Side-chain recognition between a minibinder and a bacterial dehydratase

A phenylalanine carried on a loop was the landmark of this site on 3-hydroxyacyl-ACP dehydratase from Bacteroidota, an enzyme of fatty acid synthesis. The site also included a helix bearing two glutamates, a hydrophobic strand and several neighbouring loops.

Target sequence: MKPEEYSILDLIPQRPPFVMIDRLTSCSEKSASGCLFIRESNVLCHSGCLQESGLMECIAQTAAAYTGYHQLSARKEVARGYIGAVKNLVIHSLPPVNTEICSEITVDNELLGYTIITGKIFLNTSMIAECEMRILLEAQKSA

Starting binder, 69 residues: NEELRRLADIFIRVAFESVAAAESQGRKTDFTPEKNRRLAERFAKRAKGKSPKEIARLARQFVRENFIR

Modelled complex:
């Protein structure tokens, strides 16, 4: 099943109004891409732009969708995750409302219970933000 | 009760991210996970029933007042 054929709500645990990815556009073994159209109503917008937390949520929710896609493809339940650490965060600019951003994540390391990714946000062809993110999973608590 | 939990979870994530952004810009912060969880509970009660934009405004205010030095 292609990544974009899933409703994003089937791939991630977040729910409106805190959804910061519209769809998963590609997904491979070690990478994924998504997109978000920045509506004025987006809860993390302020002063006409999506704020820093929105950029990081877009990266984190792209990583969540990556995990959810592979878990559903393996007929597993979607695990809950949270951001354990953000490193090397660089934000060059904040994207304005009524534009679309693209997210890209690469899985740098995958260990039991956590995943280390590199995330990038693009507005058009310009990279506007990047960071390394450690995502922690709670799936090991369910028997 | 589900709305309160959802609002608290939103705040916990937004506060963590806002603090990470402030620190990346060289600002000093007063952040711990325990302080964040306690503040998130107070935030949720104050944010319950408000519009999404009011919730976001309140979250920025709470983070600025409690975590950013």
């Amino acid at each position: 099943m292609k990544p974009e054929e899933y409703s994003i709500l089937d791939l991630i645990p977040q729910r409106p109004p805190f959804v910061m990815i519209d769809r998963l556009t590609s997904c491979s073994e070690k990478s994924a891409s998504g997109c978000l159209f920045i509506r004025e109503s987006n809860v993390l917008c302020h002063s006409g732009c999506l704020q820093e937390s929105g950029l990081m949520e877009c990266i984190a929710q792209t990583a969540a969708a990556y995990t959810g896609y592979h878990q559903l493809s393996a007929r597993k339940e979607v695990a809950r995750g949270y951001i354990g650490a953000v490193k090397n965060l660089v934000i060059h600019s904040l994207p304005p409302v009524n534009t679309e951003i693209c997210s890209e994540i690469t899985v740098d390391n995958e260990l039991l219970g956590y995943t280390i990714i590199t995330g990038k946000i693009f507005l058009n062809t310009s990279m506007i933000a990047e960071c390394e993110m450690r995502i922690l999973l709670e799936a090991q608590k369910s028997a | 009760n589900e709305e309160l939990r959802r609002l608290a979870d939103i705040f916990i994530r937004v506060a963590f991210e806002s603090v990470a952004a402030a620190e990346s810009q060289g600002r000093k912060t007063d952040f711990t996970p325990e302080k964040n969880r306690r503040l998130a509970e107070r935030f949720a009660k104050r944010a319950k029933g408000k519009s999404p934009k009011e919730i976001a405004r309140l979250a920025r205010q709470f983070v600025r007042e409690n975590f950013i030095r």

Every structure and effect on binding described here came from prediction rather than measurement, and is at best a reasonable guess.

The binder's first helix ran from target Phe18 past Glu57 and Ile83 to Glu52 and Leu89, while its third helix met the loop carrying target Val43 and His46. Each mutant was made from, and compared with, the best design at that point, called the parent.

1. Lys53→Ser shortened a third-helix lysine that had hydrogen-bonded to the backbone of target Glu40 and Asn42 and rested against Ser41. The mutant ranked lower and was set aside. Ser53 held no lasting contact with the target. Serine can also donate a hydrogen bond, but it was probably too short to reach this loop.

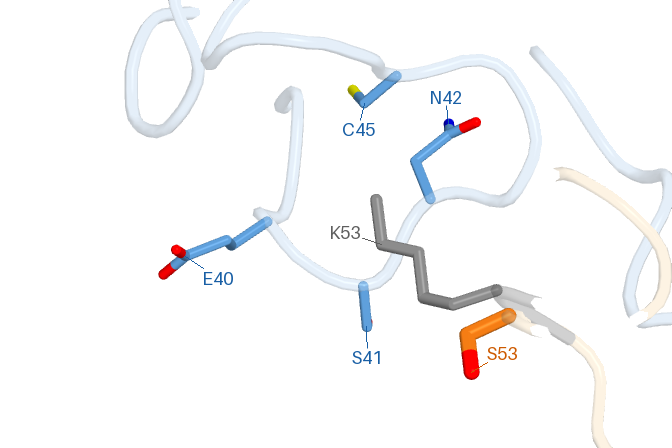
Lys53→Ser, with the old side chain in gray, the new one in orange, and target Glu40, Ser41, Asn42 and Cys45 in blue. Here and below, any dashes link polar atoms that lie close in one sampled model; the description keeps to bonds found in a majority of the models.

2. Ile10→Gly removed a first-helix side chain that had lain against target Phe18. The modelled interface improved, and the mutant became the parent. Gly10 only grazed the ring, but binder Leu7 now met target Pro17, and binder Arg6 lay along target Arg15 despite their like charges. Losing the branched side chain may have let this end of the helix settle closer to the loop.

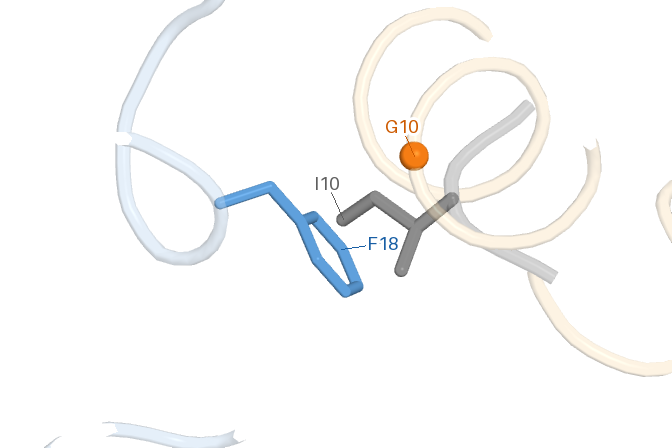
Ile10→Gly beside target Phe18.

3. Asn1→Asp + Arg5→Leu changed two residues at the binder's amino end, neither in regular contact with the target. The calculation favored the pair, and both swaps were carried forward. The new residues also stayed off the target, while binder Arg13 lost its salt bridge to target Glu57 and came near Arg80. These contacts did not explain the gain. Aspartate may have stabilized the start of the helix, but neither swap was tested alone.

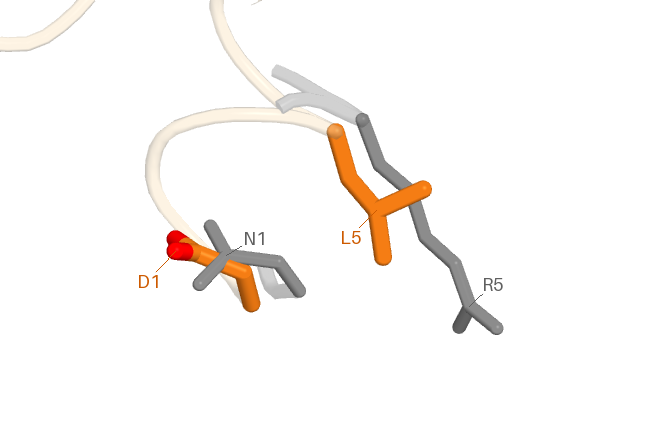
Asn1→Asp + Arg5→Leu, with no target residue near enough to be drawn.

4. Gly10→Gln + Glu17→Tyr replaced the glycine beside target Phe18 and a glutamate that had nestled among target Ser53, Met56, Ile83 and the like-charged Glu57. The modelled interface deteriorated, so the parent stood. Gln10 leaned on Phe18, and Tyr17 kept the old neighbours, reached Val86 and hydrogen-bonded to Glu57. Binder Arg13 also regained its salt bridge. Attractive as this chemistry looked, the added bulk at either position may have disturbed the seating of the helix.

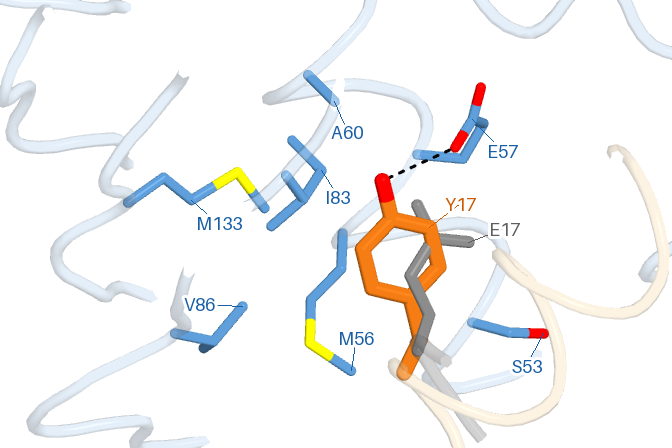
Glu17→Tyr among target residues including Ser53, Met56, Glu57, Ile83 and Val86.

5. Phe16→Ala + Glu17→Pro altered the middle of the first helix, where both residues had touched target Ile83 and the glutamate also met Ser53, Met56 and Glu57. The mutant ranked far lower and could not be placed reliably on the target. Proline lacks the backbone amide hydrogen that a helix needs and may have distorted this one, while alanine offered less hydrophobic surface. The two effects could not be separated.

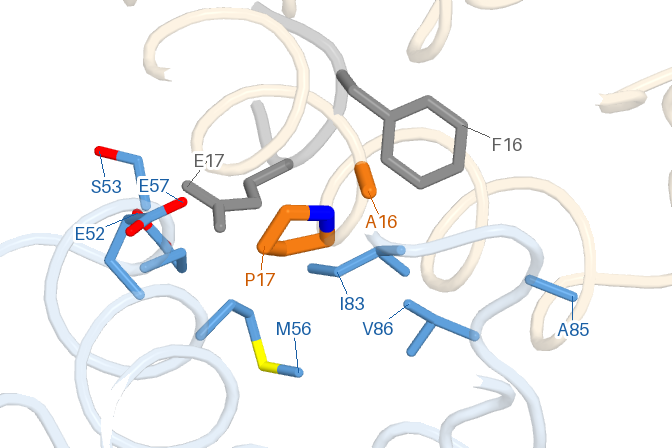
Phe16→Ala + Glu17→Pro with target Glu52, Ser53, Met56, Glu57, Ile83, Ala85 and Val86.

6. Arg6→Tyr + Arg13→Ile exchanged two arginines. The first had lain along target Arg15; the second had touched target Gln14 and Glu57, near Arg80, and hydrogen-bonded to the backbone of Gly81. Together the swaps were predicted to diminish binding greatly. Tyr6 still met Arg15, whereas Ile13 merely brushed Glu57. The loss of a long hydrogen-bond donor at position 13 was a plausible cause, though the tyrosine may have contributed.

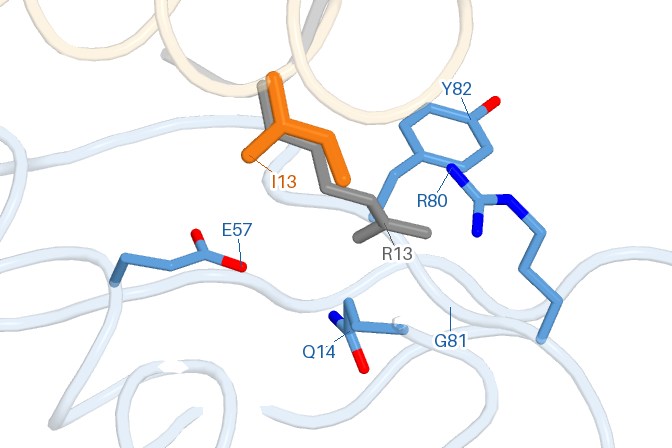
Arg13→Ile with target Gln14, Glu57, Arg80, Gly81 and Tyr82.

7. Ala21→Lys put a long, positive side chain where a methyl group had rested on target Glu52. The calculation strongly disfavored it. Lys21 did form a salt bridge with Glu52, but binder Gln25 lost its hydrogen bond to that residue, and binder Phe16 and Ala20 gained contacts along the target strand. The lysine probably crowded a close approach between the proteins, at a cost that a surface ion pair could not repay.

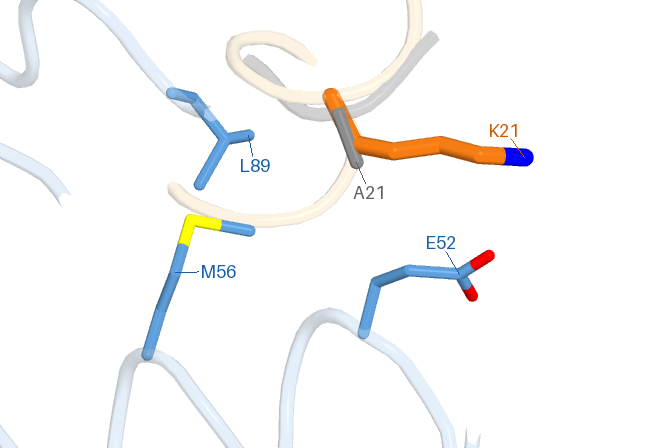
Ala21→Lys with target Glu52, Met56 and Leu89.

8. Arg6→Tyr + Ala56→Leu changed the arginine beside target Arg15 and a third-helix alanine that had sat on target Val43. This mutant ranked below the parent. Tyr6 stayed against Arg15, and Leu56 spread over target Val43, Leu44, Cys45 and His46, while the distant hydrogen bond from binder Gln25 to target Glu52 disappeared. The leucine may have propped the binder in a less suitable position, or the arginine may have been missed.

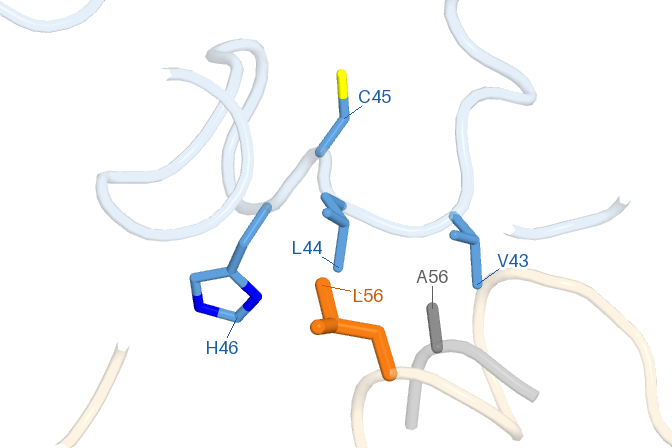
Ala56→Leu with target Val43, Leu44, Cys45 and His46.

9. Ser24→Trp + Arg60→Tyr introduced aromatic rings where the serine had touched target Leu89 and the arginine target His46. The modelled interface deteriorated sharply. Neither ring found a stable partner, and the binder shifted, bringing its Phe11 onto target Phe18 and Val43 and breaking the salt bridge between its Asp9 and target Arg80. Presumably at least one ring could not be accommodated in the earlier arrangement.

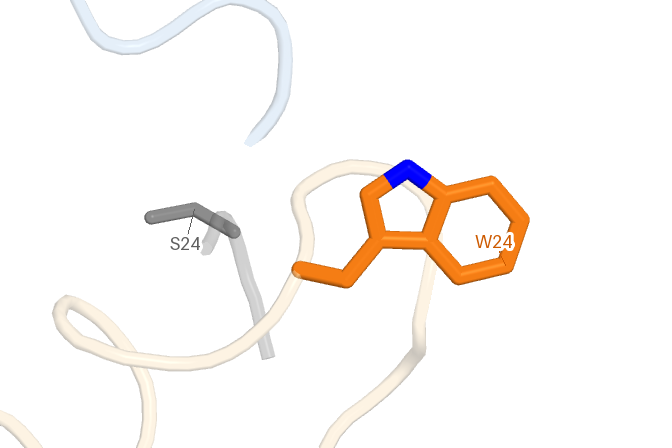
Ser24→Trp, with the parent laid onto the mutant's pose and no target residue near enough to be drawn.

10. Leu7→Met + Arg60→Met replaced a leucine in light contact with target Pro17 and Phe18, along with the arginine on target His46. A large drop in binding was predicted. Met7 rested on Pro17, but Met60 left His46, and both the salt bridge from binder Asp9 to target Arg80 and the contact of binder Arg13 with target Glu57 vanished. Both mutants lacking Arg60 had thus fared badly, suggesting a role for its guanidinium group, although each carried a second swap.

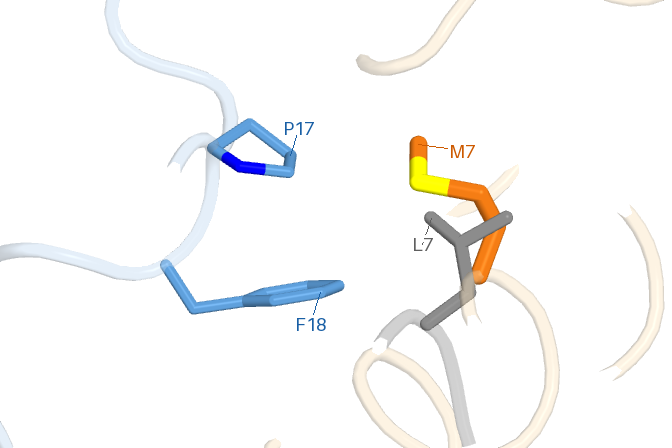
Leu7→Met with target Pro17 and Phe18.

11. Ala56→Gly + Ala59→Leu redistributed bulk along the third helix, where Ala56 had touched target Val43 and Ala59 had no regular partner. The pair was predicted to boost binding, and this mutant became the parent. Leu59 reached target Phe18, Gly56 only skimmed Val43, and binder Arg60 gained a hydrogen bond to target His46. Leucine likely supplied hydrophobic cover for the ring while glycine left room for the loop, but their separate shares remained unknown.

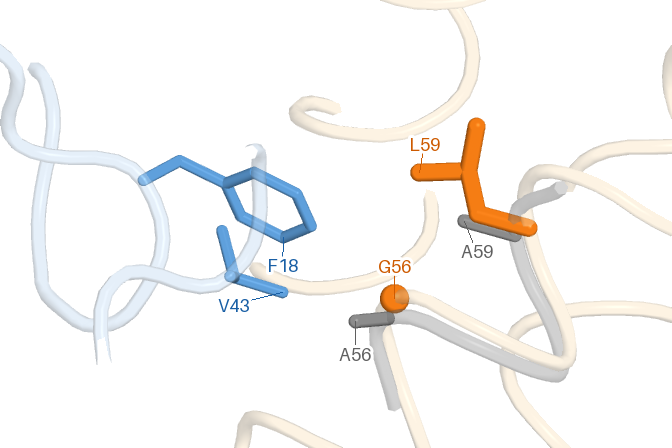
Ala56→Gly + Ala59→Leu with target Phe18 and Val43.

12. Arg13→Lys + Phe16→Gly changed the residue lying on target Gln14 and Glu57 and removed the ring that met target Ile83. The mutant was heavily disfavored by the calculation, which found no dependable binding position. Lysine preserved the charge but not arginine's broad hydrogen-bonding tip, and glycine gave up a hydrophobic contact while perhaps loosening the helix. Either could have been responsible.

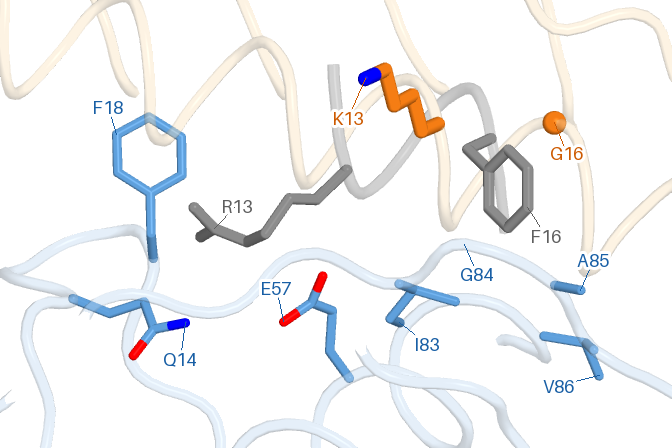
Arg13→Lys + Phe16→Gly with target Gln14, Phe18, Glu57 and Ile83 through Val86.

13. Gln25→Asn took one methylene from a side chain that had hydrogen-bonded to target Glu52. The ranking was essentially unchanged, and the parent was retained. Asn25 made no persistent contact with the target. The bond therefore seemed to be worth little, as is common at the rim of an interface, where water can substitute.

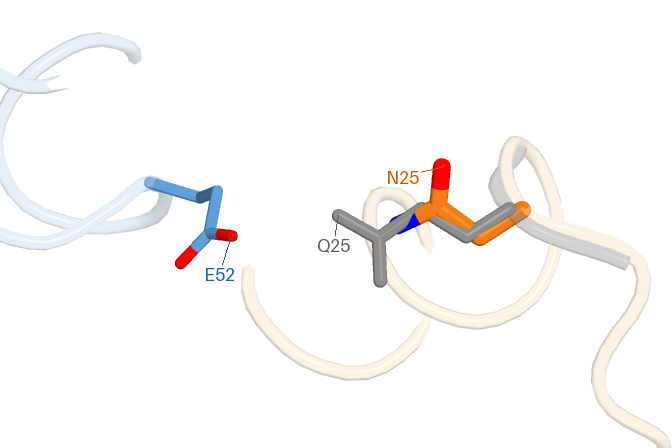
Gln25→Asn beside target Glu52.

14. Leu7→Trp + Ala20→Trp enlarged two lightly engaged residues, the leucine next to target Pro17 and Phe18 and the alanine next to target Val86 and Leu89. The mutant fell far below the parent in rank, and its placement on the target was uncertain. Light contact need not imply spare room, and one or both indole rings probably obstructed the approach of the helix.

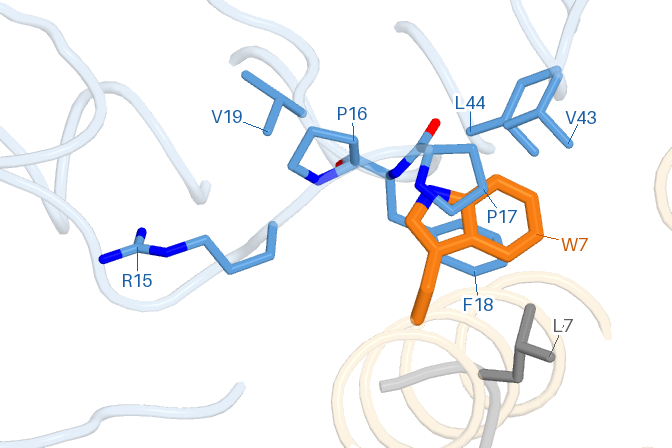
Leu7→Trp laid onto the parent's pose, with target Arg15 through Val19, Val43 and Leu44.

15. Arg6→Asp + Asp9→Glu reversed the charge beside target Arg15 and lengthened the acid that had formed a salt bridge with target Arg80. Predicted binding diminished steeply, and no trustworthy complex emerged. Charge alone would have argued for two acids facing two arginines. The packing of Arg6 or the exact reach of Asp9 may have mattered more, but there were no reliable contacts to settle the question.

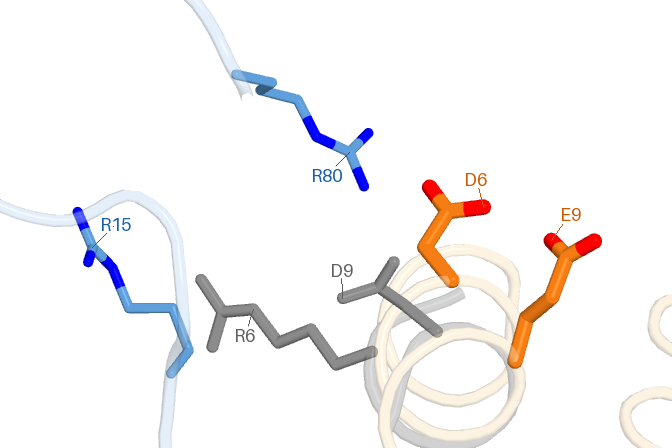
Arg6→Asp + Asp9→Glu laid onto the parent's pose, with target Arg15 and Arg80.

16. Phe16→Val substituted a small branched side chain for the ring on target Ile83. The calculation had no clear preference, so the parent kept its phenylalanine. Val16 still touched Ile83, and binder Glu17 gained a hydrogen bond to the backbone of target Glu57. A modest hydrophobic group apparently sufficed here.

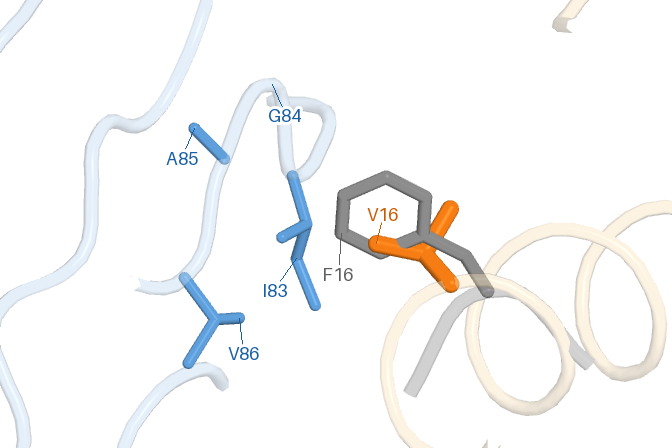
Phe16→Val with target Ile83, Gly84, Ala85 and Val86.

17. Leu7→Phe + Asp9→Arg replaced the leucine bordering target Pro17 and Phe18 and the aspartate paired with target Arg80. The mutant ranked much lower, with no well-defined position on the target. Turning an ion pair into two facing positive charges was a likely cause, though a ring at position 7 may also have crowded the loop.

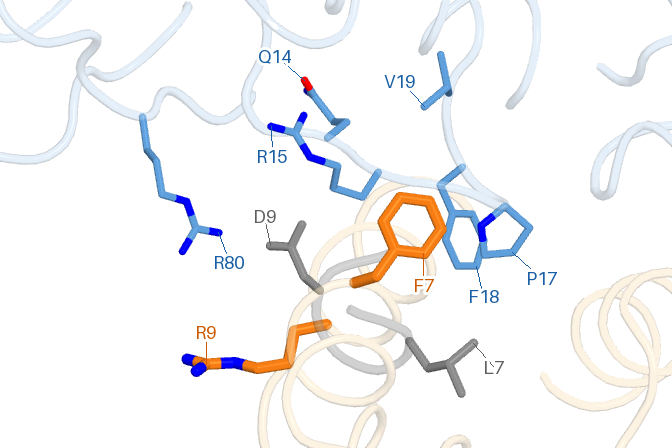
Leu7→Phe + Asp9→Arg laid onto the parent's pose, with target Gln14, Arg15, Pro17, Phe18, Val19 and Arg80.

The best design was mutant 11, which carried Asn1→Asp + Arg5→Leu + Ile10→Gly + Ala56→Gly + Ala59→Leu. It ranked far higher than the starting binder, and its interface was predicted with confidence.

Final sequence: DEELLRLADGFIRVAFESVAAAESQGRKTDFTPEKNRRLAERFAKRAKGKSPKEIGRLLRQFVRENFIR

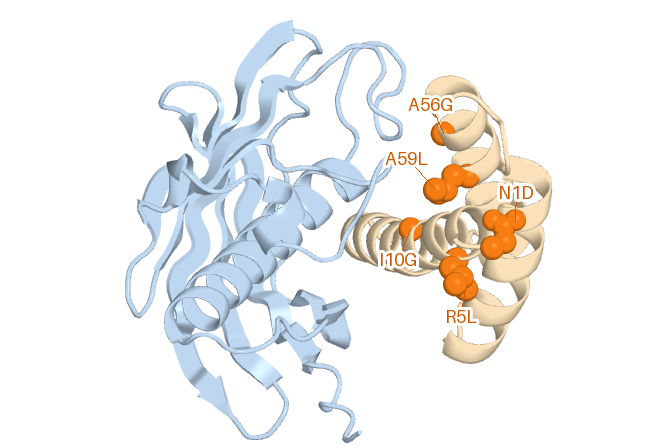
The final complex, with the target in pale blue, the binder in pale orange and the side chains that differ from the start as orange spheres.

The predictions favored a binder that covered target Phe18 with aliphatic side chains, Val14 and Leu59, and stayed small at positions 10, 21 and probably 56. Binder position 16 accepted either phenylalanine or valine against target Ile83. Next to it, the favored design kept Glu17 against the target helix, despite the like charge of Glu57, and farther along it kept a small Ser24 against target Leu89.

The preferred polar contacts were binder Arg6 along target Arg15, Asp9 paired with target Arg80, Arg13 across target Gln14 and Glu57, and Arg60 on target His46, although the evidence for each came from double swaps. Lysine was favored over serine at binder position 53, whereas the hydrogen bond from Gln25 appeared dispensable.

The calculation disfavored lysine at position 21, as well as double swaps that put proline in the first helix, cut position 16 to alanine or glycine, reversed the charge at 6 or 9, or placed aromatic rings at 6, 7, 17, 20, 24 or 60. On this surface, the predictions seemed to favor closely seated helices over extra contacts gained by crowding.